Side-chain replacements in a nanobody against a bacterial NUDIX hydrolase

Target, the NUDIX hydrolase: MQPYQESLFPVSIKGIVQISDKILLLKNEREEWELPGGKLEKGETPEECLIREMYEETQIASSVQGIIDAWLYRIGAKEILIVTYLMKVEPASSQTIKVSHEHKEIGMFSLNEIAELNMPMGYKTSIGRAVGRVINPV

Starting nanobody, numbered sequentially along the chain: EVQLQASGGGLVQPGGSLRLSCAASGIIVSKVIMSWYRQAPGKQREVVATIYSLGRTFYQDSVEGRFTISRDMAKNTVYLQMNSLKPEDTAVYFCNALTPAVISISYWGQGTQVTVSS

The two are predicted to dock like this:
């Protein structure tokens, strides 16, 4: 008899913020660009996790406008469930954007620039869905 | 109906202290994201301090170490303890509640004036 094994996935909650037709991205320690957000913590809802992570990472006060998609990101032997939300910037926070200690760089990119970024295709696909366009890598 | 009533503002000398209160009804302060914002004359409204539903807090750099956000679950009230006040802290302070739902709803209280001058 084969033992029962549950499939367990870490969950990362990611947010798309568009300001003046550009998308807010963070560069991580692997030199890859990613959407802002982070690991879902026990006891949090996905939406509060994202609002909190956005503020901690970027100093942007934000609110959730809706869900975009969910996809499975493979990093080596790990599989991470990414849940992507559309975000709205609250008015008072749009003037100053700061990087958290966990990230090395913040950037604002047009869709054309995003196509060329060192960034997992899943994020590019999610951004395209949020803005109603297909983002083709070069 | 959600209502947020902010109070505790006033005139204080530099280095002084004030405690703001935000009494909530129609929501439970431990189940939403509670924040204090401020707006100085001619400035945009900015977030000052936030307490998340699980109790984690976050502060604007300019007030960290001087201001403390807290809540009293029994009174359904959020506080902002403001110490070592500076003229730059002069502003109207607003209480905000944000529901962390798929479509978030923001509720605002009336402002309370804080004036720091000699």
């Amino acid at each position: 008899m084969q033992p029962y094994q549950e499939s367990l996935f870490p969950v990362s909650i990611k947010g798309i913020v568009q300001i003046s037709d550009k998308i807010l991205l963070l560069k991580n320690e692997r030199e890859e660009w990613e959407l802002p957000g982070g690991k879902l913590e026990k006891g949090e809802t996905p939406e509060e996790c994202l609002i909190r992570e956005m503020y901690e990472e970027t100093q942007i006060a934000s609110s959730v406008q809706g869900i975009i998609d969910a996809w499975l990101y493979r990093i080596g032997a790990k599989e991470i469930l990414i849940v992507t939300y559309l975000m709205k910037v609250e008015p008072a926070s749009s003037q100053t954007i700061k990087v958290s200690h966990e990230h090395k760089e913040i950037g604002m990119f047009s869709l054309n620039e995003i196509a060329e970024l060192n960034m997992p295709m899943g994020y590019k696909t999610s951004i395209g869905r949020a803005v109603g366009r297909v983002i083709n890598p070069v | 109906e959600v209502q947020l009533q902010a109070s505790g503002g006033g005139l204080v000398q530099p280095g002084g202290s004030l405690r703001l209160s935000c009494a909530a009804s129609g929501i439970i302060v431990s189940k939403v994201i509670m924040s204090w914002y401020r707006q100085a004359p001619g400035k945009q409204r900015e977030v000052v301090a936030t307490i998340y539903s699980l109790g984690r807090t976050f502060y604007q750099d300019s007030v960290e170490g001087r201001f403390t956000i807290s809540r009293d679950m029994a009174k359904n009230t959020v506080y902002l303890q403001m110490n070592s006040l500076k003229p730059e802290d002069t502003a109207v302070y607003f209480c905000n509640a944000l529901t962390p739902a798929v479509i978030s709803i923001s509720y605002w209280g009336q402002g309370t004036q804080v004036t720091v001058s000699s």

All structures and binding effects here are predictions from modelled interfaces, not measurements.

The first candidate is I33V/R56K/V102P. The binder's Ile33 rests on target Glu48 and Ile51, its Arg56 lies against Arg52 and forms salt bridges with Glu41 and Glu56, and its Val102 hydrogen-bonds to Gly66, backbone to backbone. With these replacements, predicted binding appears greatly diminished. No reliable pose emerges. Proline removes a backbone NH and the other replacements shorten side chains, but their effects cannot be separated.

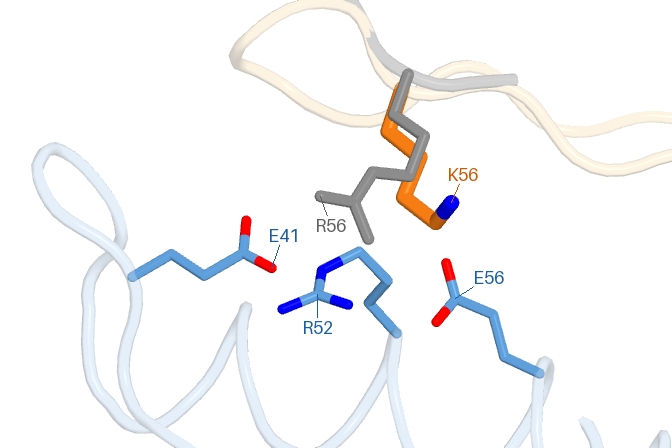
R56K overlaid on the earlier pose near target Glu41, Arg52 and Glu56, with the old side chain gray, the new one orange and target residues blue. These views use one predicted model apiece and draw its polar contacts as dashes; the text follows the consensus of the predictions, so the two can differ.

Next comes I33R/S104F, changing Ile33 again along with CDR3's Ser104, which touches target Ser63 and hydrogen-bonds to the Val64 backbone. The modelled interface is plausibly far less stable, and the binder's placement becomes uncertain. Either larger side chain could crowd a close fit.

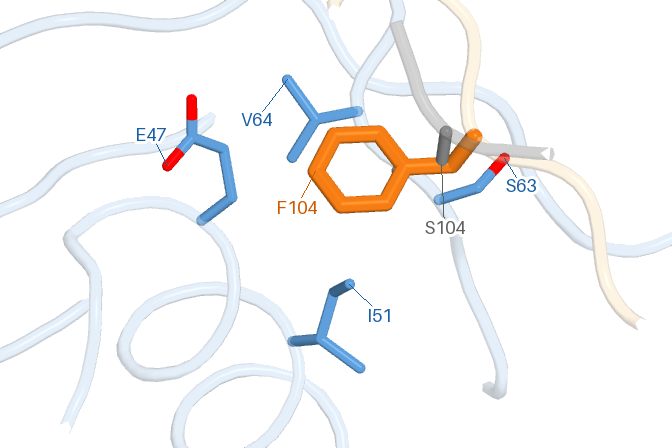
S104F with target Glu47, Ile51, Ser63 and Val64.

Y52K replaces a CDR2 tyrosine lying against Glu48 and Arg52 on a target helix. Introducing it sharply decreases predicted affinity and leaves no convincing pose. Lysine could in principle pair with Glu48, but a flexible chain is probably a poor substitute for a flat ring.

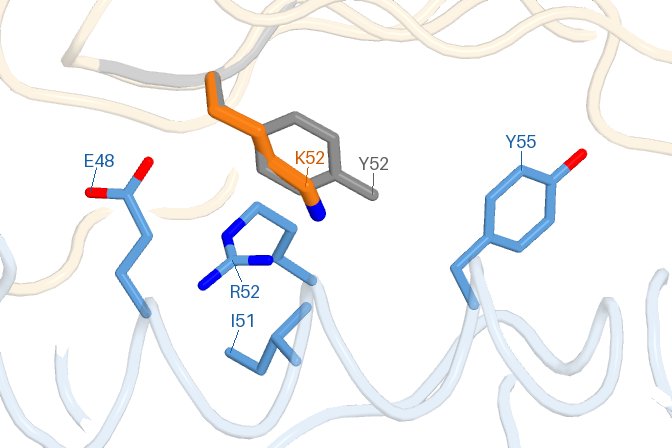
Y52K overlaid on the earlier pose, with target Glu48, Ile51, Arg52 and Tyr55.

F58T changes a CDR2 phenylalanine that contacts target Tyr55 and Glu56. In terms of predicted binding, it is an improvement and joins the working design. Thr58 still touches Tyr55 but no longer Glu56. A small polar residue may suit the edge of that carboxylate better than a hydrophobic ring.

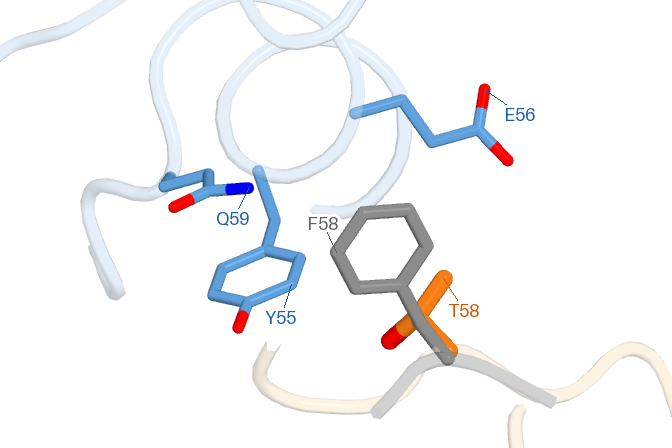
F58T with target Tyr55, Glu56 and Gln59.

S106N alters a CDR3 serine with no consistent target contact. Against the working design, the computed advantage lies heavily with keeping serine. The candidate has no dependable pose, which the contacts do not explain.

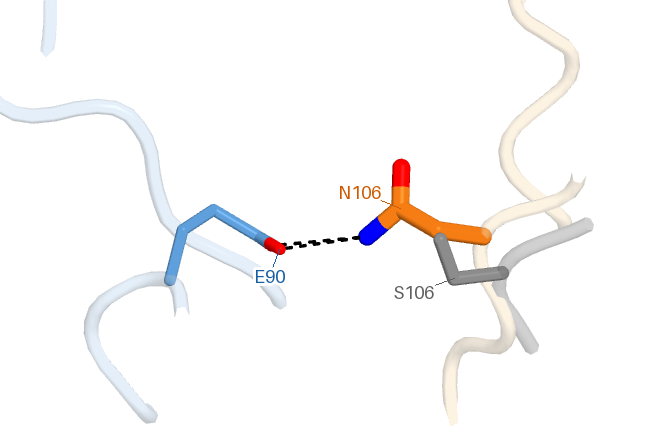
S106N beside target Glu90.

Y59F/A101L changes two peripheral binder residues: Tyr59 grazes target Tyr55, and Ala101 grazes Glu47 and Val64. In the presence of this pair, modelled binding appears much weaker, with no settled placement. Leucine may be too bulky here, though the lost tyrosine hydroxyl could also matter.

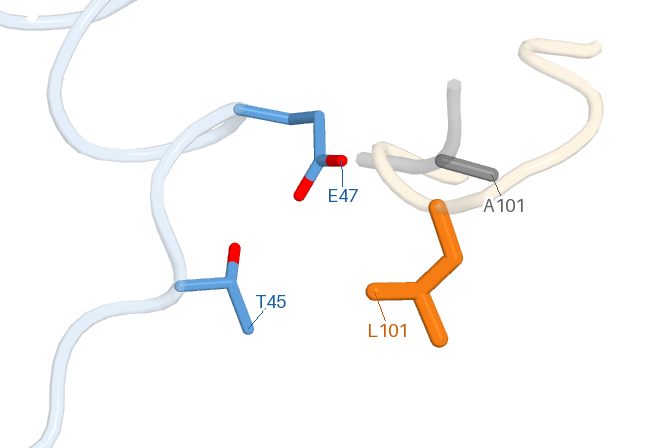
A101L overlaid on the earlier pose, with target Thr45 and Glu47.

R56Y/L98F replaces the binder arginine that pairs with target Glu41 and Glu56, plus the CDR3 leucine resting on Ser63. The predicted interface is plausibly much less stable, and no trustworthy pose is found. Either new ring might fit poorly, but neither is tested alone.

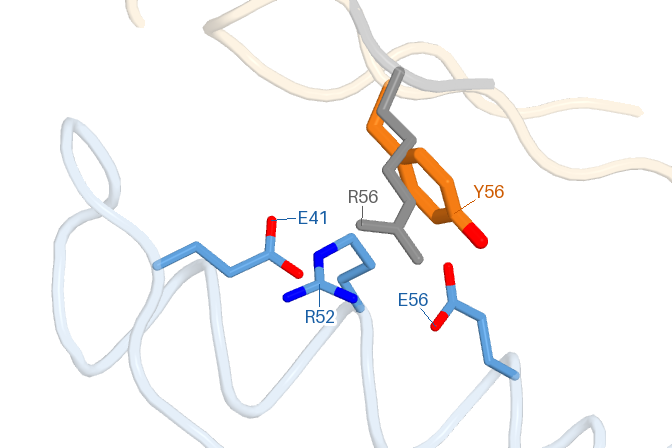
R56Y overlaid on the earlier pose, with target Glu41, Arg52 and Glu56.

Y52L returns to the binder tyrosine on target Glu48 and Arg52. Introducing leucine greatly lowers predicted affinity, and the binder has no clear position. Hydrophobicity alone seems insufficient, perhaps because leucine lacks the ring's reach and broad face.

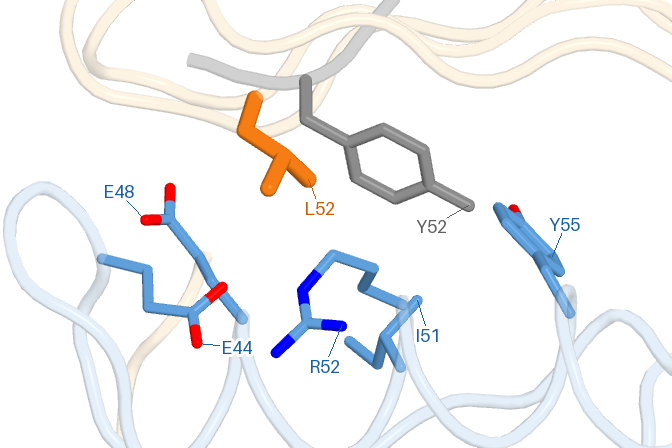
Y52L with target Glu44, Glu48, Ile51, Arg52 and Tyr55.

Y59D/A101L/V102N changes the binder's light contacts at Tyr59 and Ala101, together with Val102, the backbone partner of target Gly66. For predicted binding, this is a large step backward, again without a credible pose. A101L has now appeared in two unfavorable combinations, which makes it a suspect without establishing it as the cause.

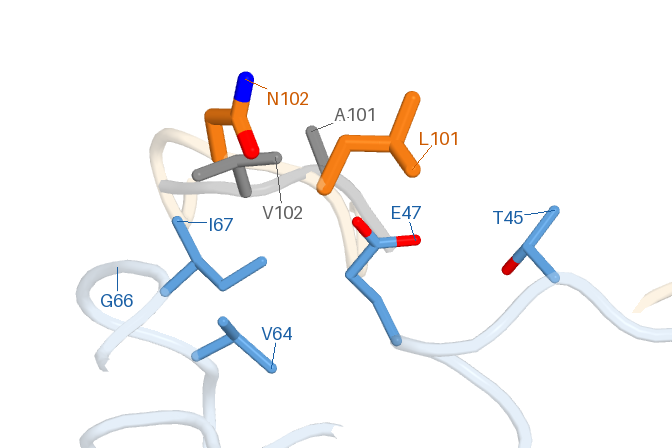
V102N and A101L overlaid on the earlier pose, with target Thr45, Glu47, Val64, Gly66 and Ile67.

Y52W puts tryptophan in place of the binder tyrosine covering target Glu48 and Arg52. Against the working design, the prediction is roughly a tie, so tyrosine stays. Trp52 keeps those contacts and also reaches Ile51 and Tyr55. An aromatic face appears to be what matters, and extra contact area brings no evident gain.

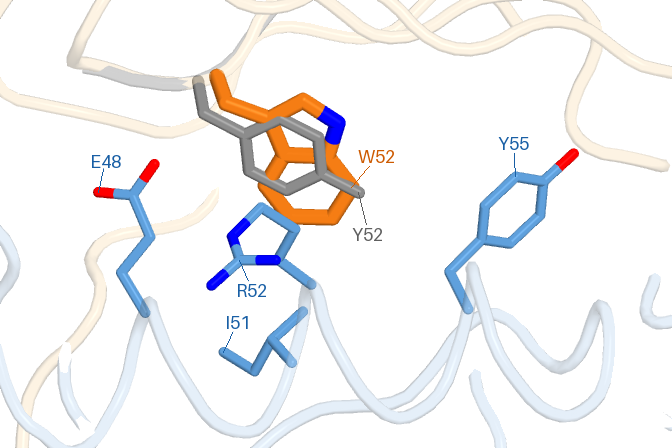
Y52W with target Glu48, Ile51, Arg52 and Tyr55.

S106E places an acid at the binder serine that lacks a stable partner. With it, predicted binding appears severely diminished, and the pose is unresolved. Added negative charge may be unwelcome near this glutamate-rich surface, but that would not account for the earlier result with neutral asparagine.

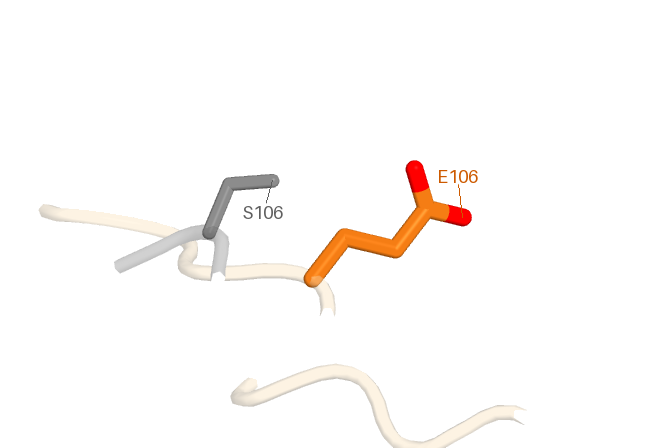
S106E, with no target residue close enough to be drawn.

Y52R tries arginine in place of the binder ring on target Glu48 and Arg52. The computed interface is plausibly far less stable, with no reliable arrangement. Repulsion from the target's Arg52 could contribute, but the common thread with lysine and leucine is the missing aromatic ring.

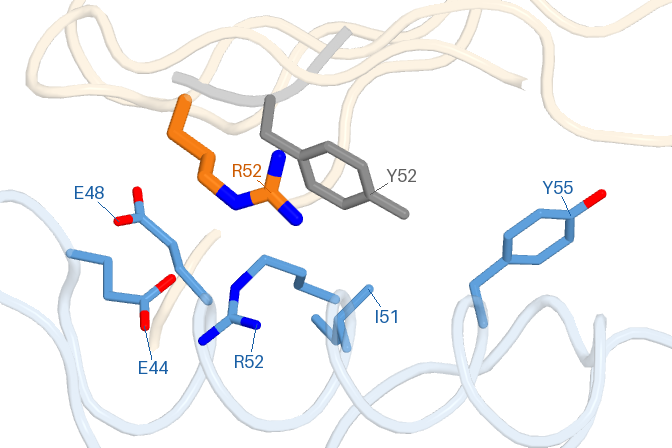
Y52R with target Glu44, Glu48, Ile51, Arg52 and Tyr55.

S53R changes a CDR2 serine that hydrogen-bonds to target Glu48 through both side chain and backbone. Introducing it increases predicted affinity, and it enters the working design. Arg53 keeps the backbone bond, lies along Glu48 and forms a salt bridge with it, and also hydrogen-bonds to the backbone of target Gly43. The gain likely comes from adding charge pairing and reach while the neighboring ring stays in place.

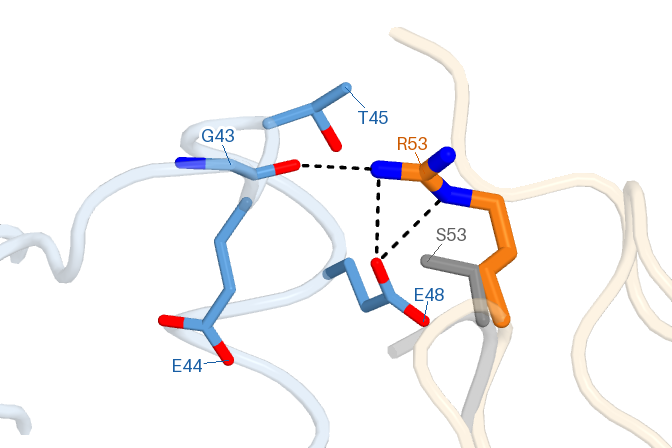
S53R with target Gly43, Glu44, Thr45 and Glu48.

A101T/V102G/S106N is confined to CDR3. Beforehand, Ala101 skims target Glu47 and Val64, Val102 bonds to the Gly66 backbone, and Ser106 now just brushes Glu90. In predicted binding, the set improves on the working design and is carried forward. Thr101 rests on target Thr45, the Gly102 backbone hydrogen-bonds to Glu47 instead of Gly66, and Asn106 hydrogen-bonds to Glu90. The binder's Pro100 trades its contact with Glu48 for a backbone bond to Thr45. Glycine's flexibility may let the loop settle differently, though no single replacement can take the credit. S106N was strongly unfavorable alone in an earlier design, so its effect seems to depend on its surroundings.

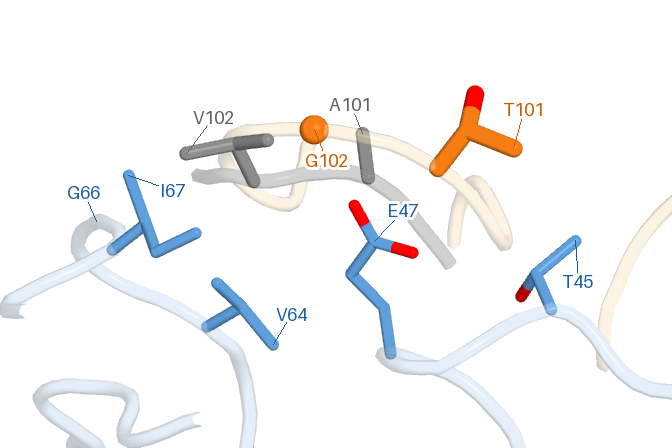
V102G and A101T with target Thr45, Glu47, Val64, Gly66 and Ile67.

R56H/N106R changes the binder's Arg56, paired with target Glu41 and Glu56 but close to positively charged Arg52, and its Asn106, bonded to Glu90. Against the working design, the predicted advantage goes to the candidate, and both replacements are kept. His56 gives up the salt bridges but still lies against Arg52 and hydrogen-bonds to Glu56. Arg106 packs against Glu90, forms a salt bridge with it and bonds to the Ser62 backbone. Elsewhere, binder Gln44 gains contact with target Pro91, and binder Leu54 with Glu44. Less repulsion at position 56 and a new charge pair at 106 are both plausible contributors.

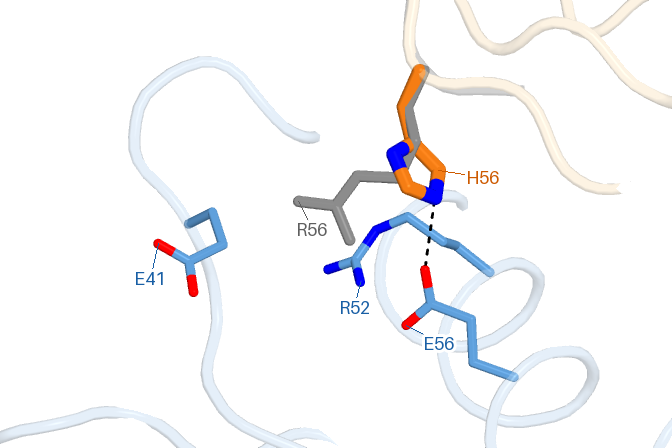
R56H with target Glu41, Arg52 and Glu56.

The best design overall carries S53R/R56H/F58T/A101T/V102G/S106R. It has a confidently modelled interface and is predicted to bind far better than the starting nanobody.

Its sequence: EVQLQASGGGLVQPGGSLRLSCAASGIIVSKVIMSWYRQAPGKQREVVATIYRLGHTTYQDSVEGRFTISRDMAKNTVYLQMNSLKPEDTAVYFCNALTPTGISIRYWGQGTQVTVSS

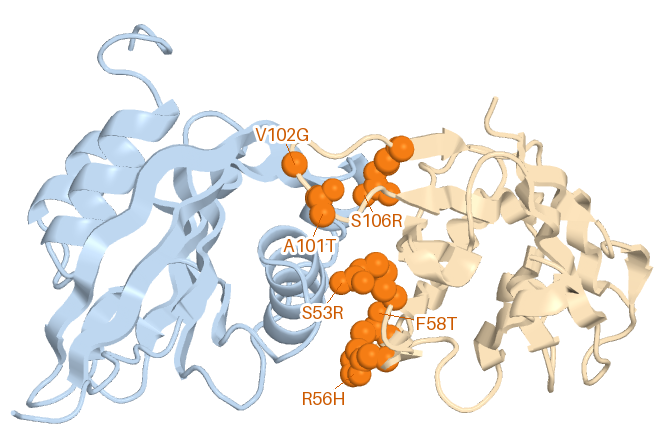
The whole final complex, with the target pale blue, the binder pale orange and side chains that differ from the start as orange spheres.

The predictions favor a binder that covers the target helix from Glu47 to Glu56 and the neighboring strand around Val64. On the helix, the clearest preferences are an aromatic ring at binder position 52, arginine at 53 to pair with target Glu48, and threonine over phenylalanine at 58. Histidine at 56 and arginine at 106, facing target Arg52 and Glu90 respectively, are favored as a pair. So is the combination containing Thr101 and Gly102, which brings CDR3 against target Thr45 and Glu47.

The binder's Ile33 and Leu98 supply hydrophobic packing on target Ile51, Ser104 bonds to the Val64 backbone, and framework Asp61 pairs with Lys98. These are sensible to keep, although none is replaced in isolation. The predictions argue against lysine, leucine or arginine at 52 and glutamate at 106, and more tentatively against added bulk at 33, 98, 101 and 104. Positive charge seems to help where it reaches a glutamate without displacing an important ring or crowding the target's own Arg52.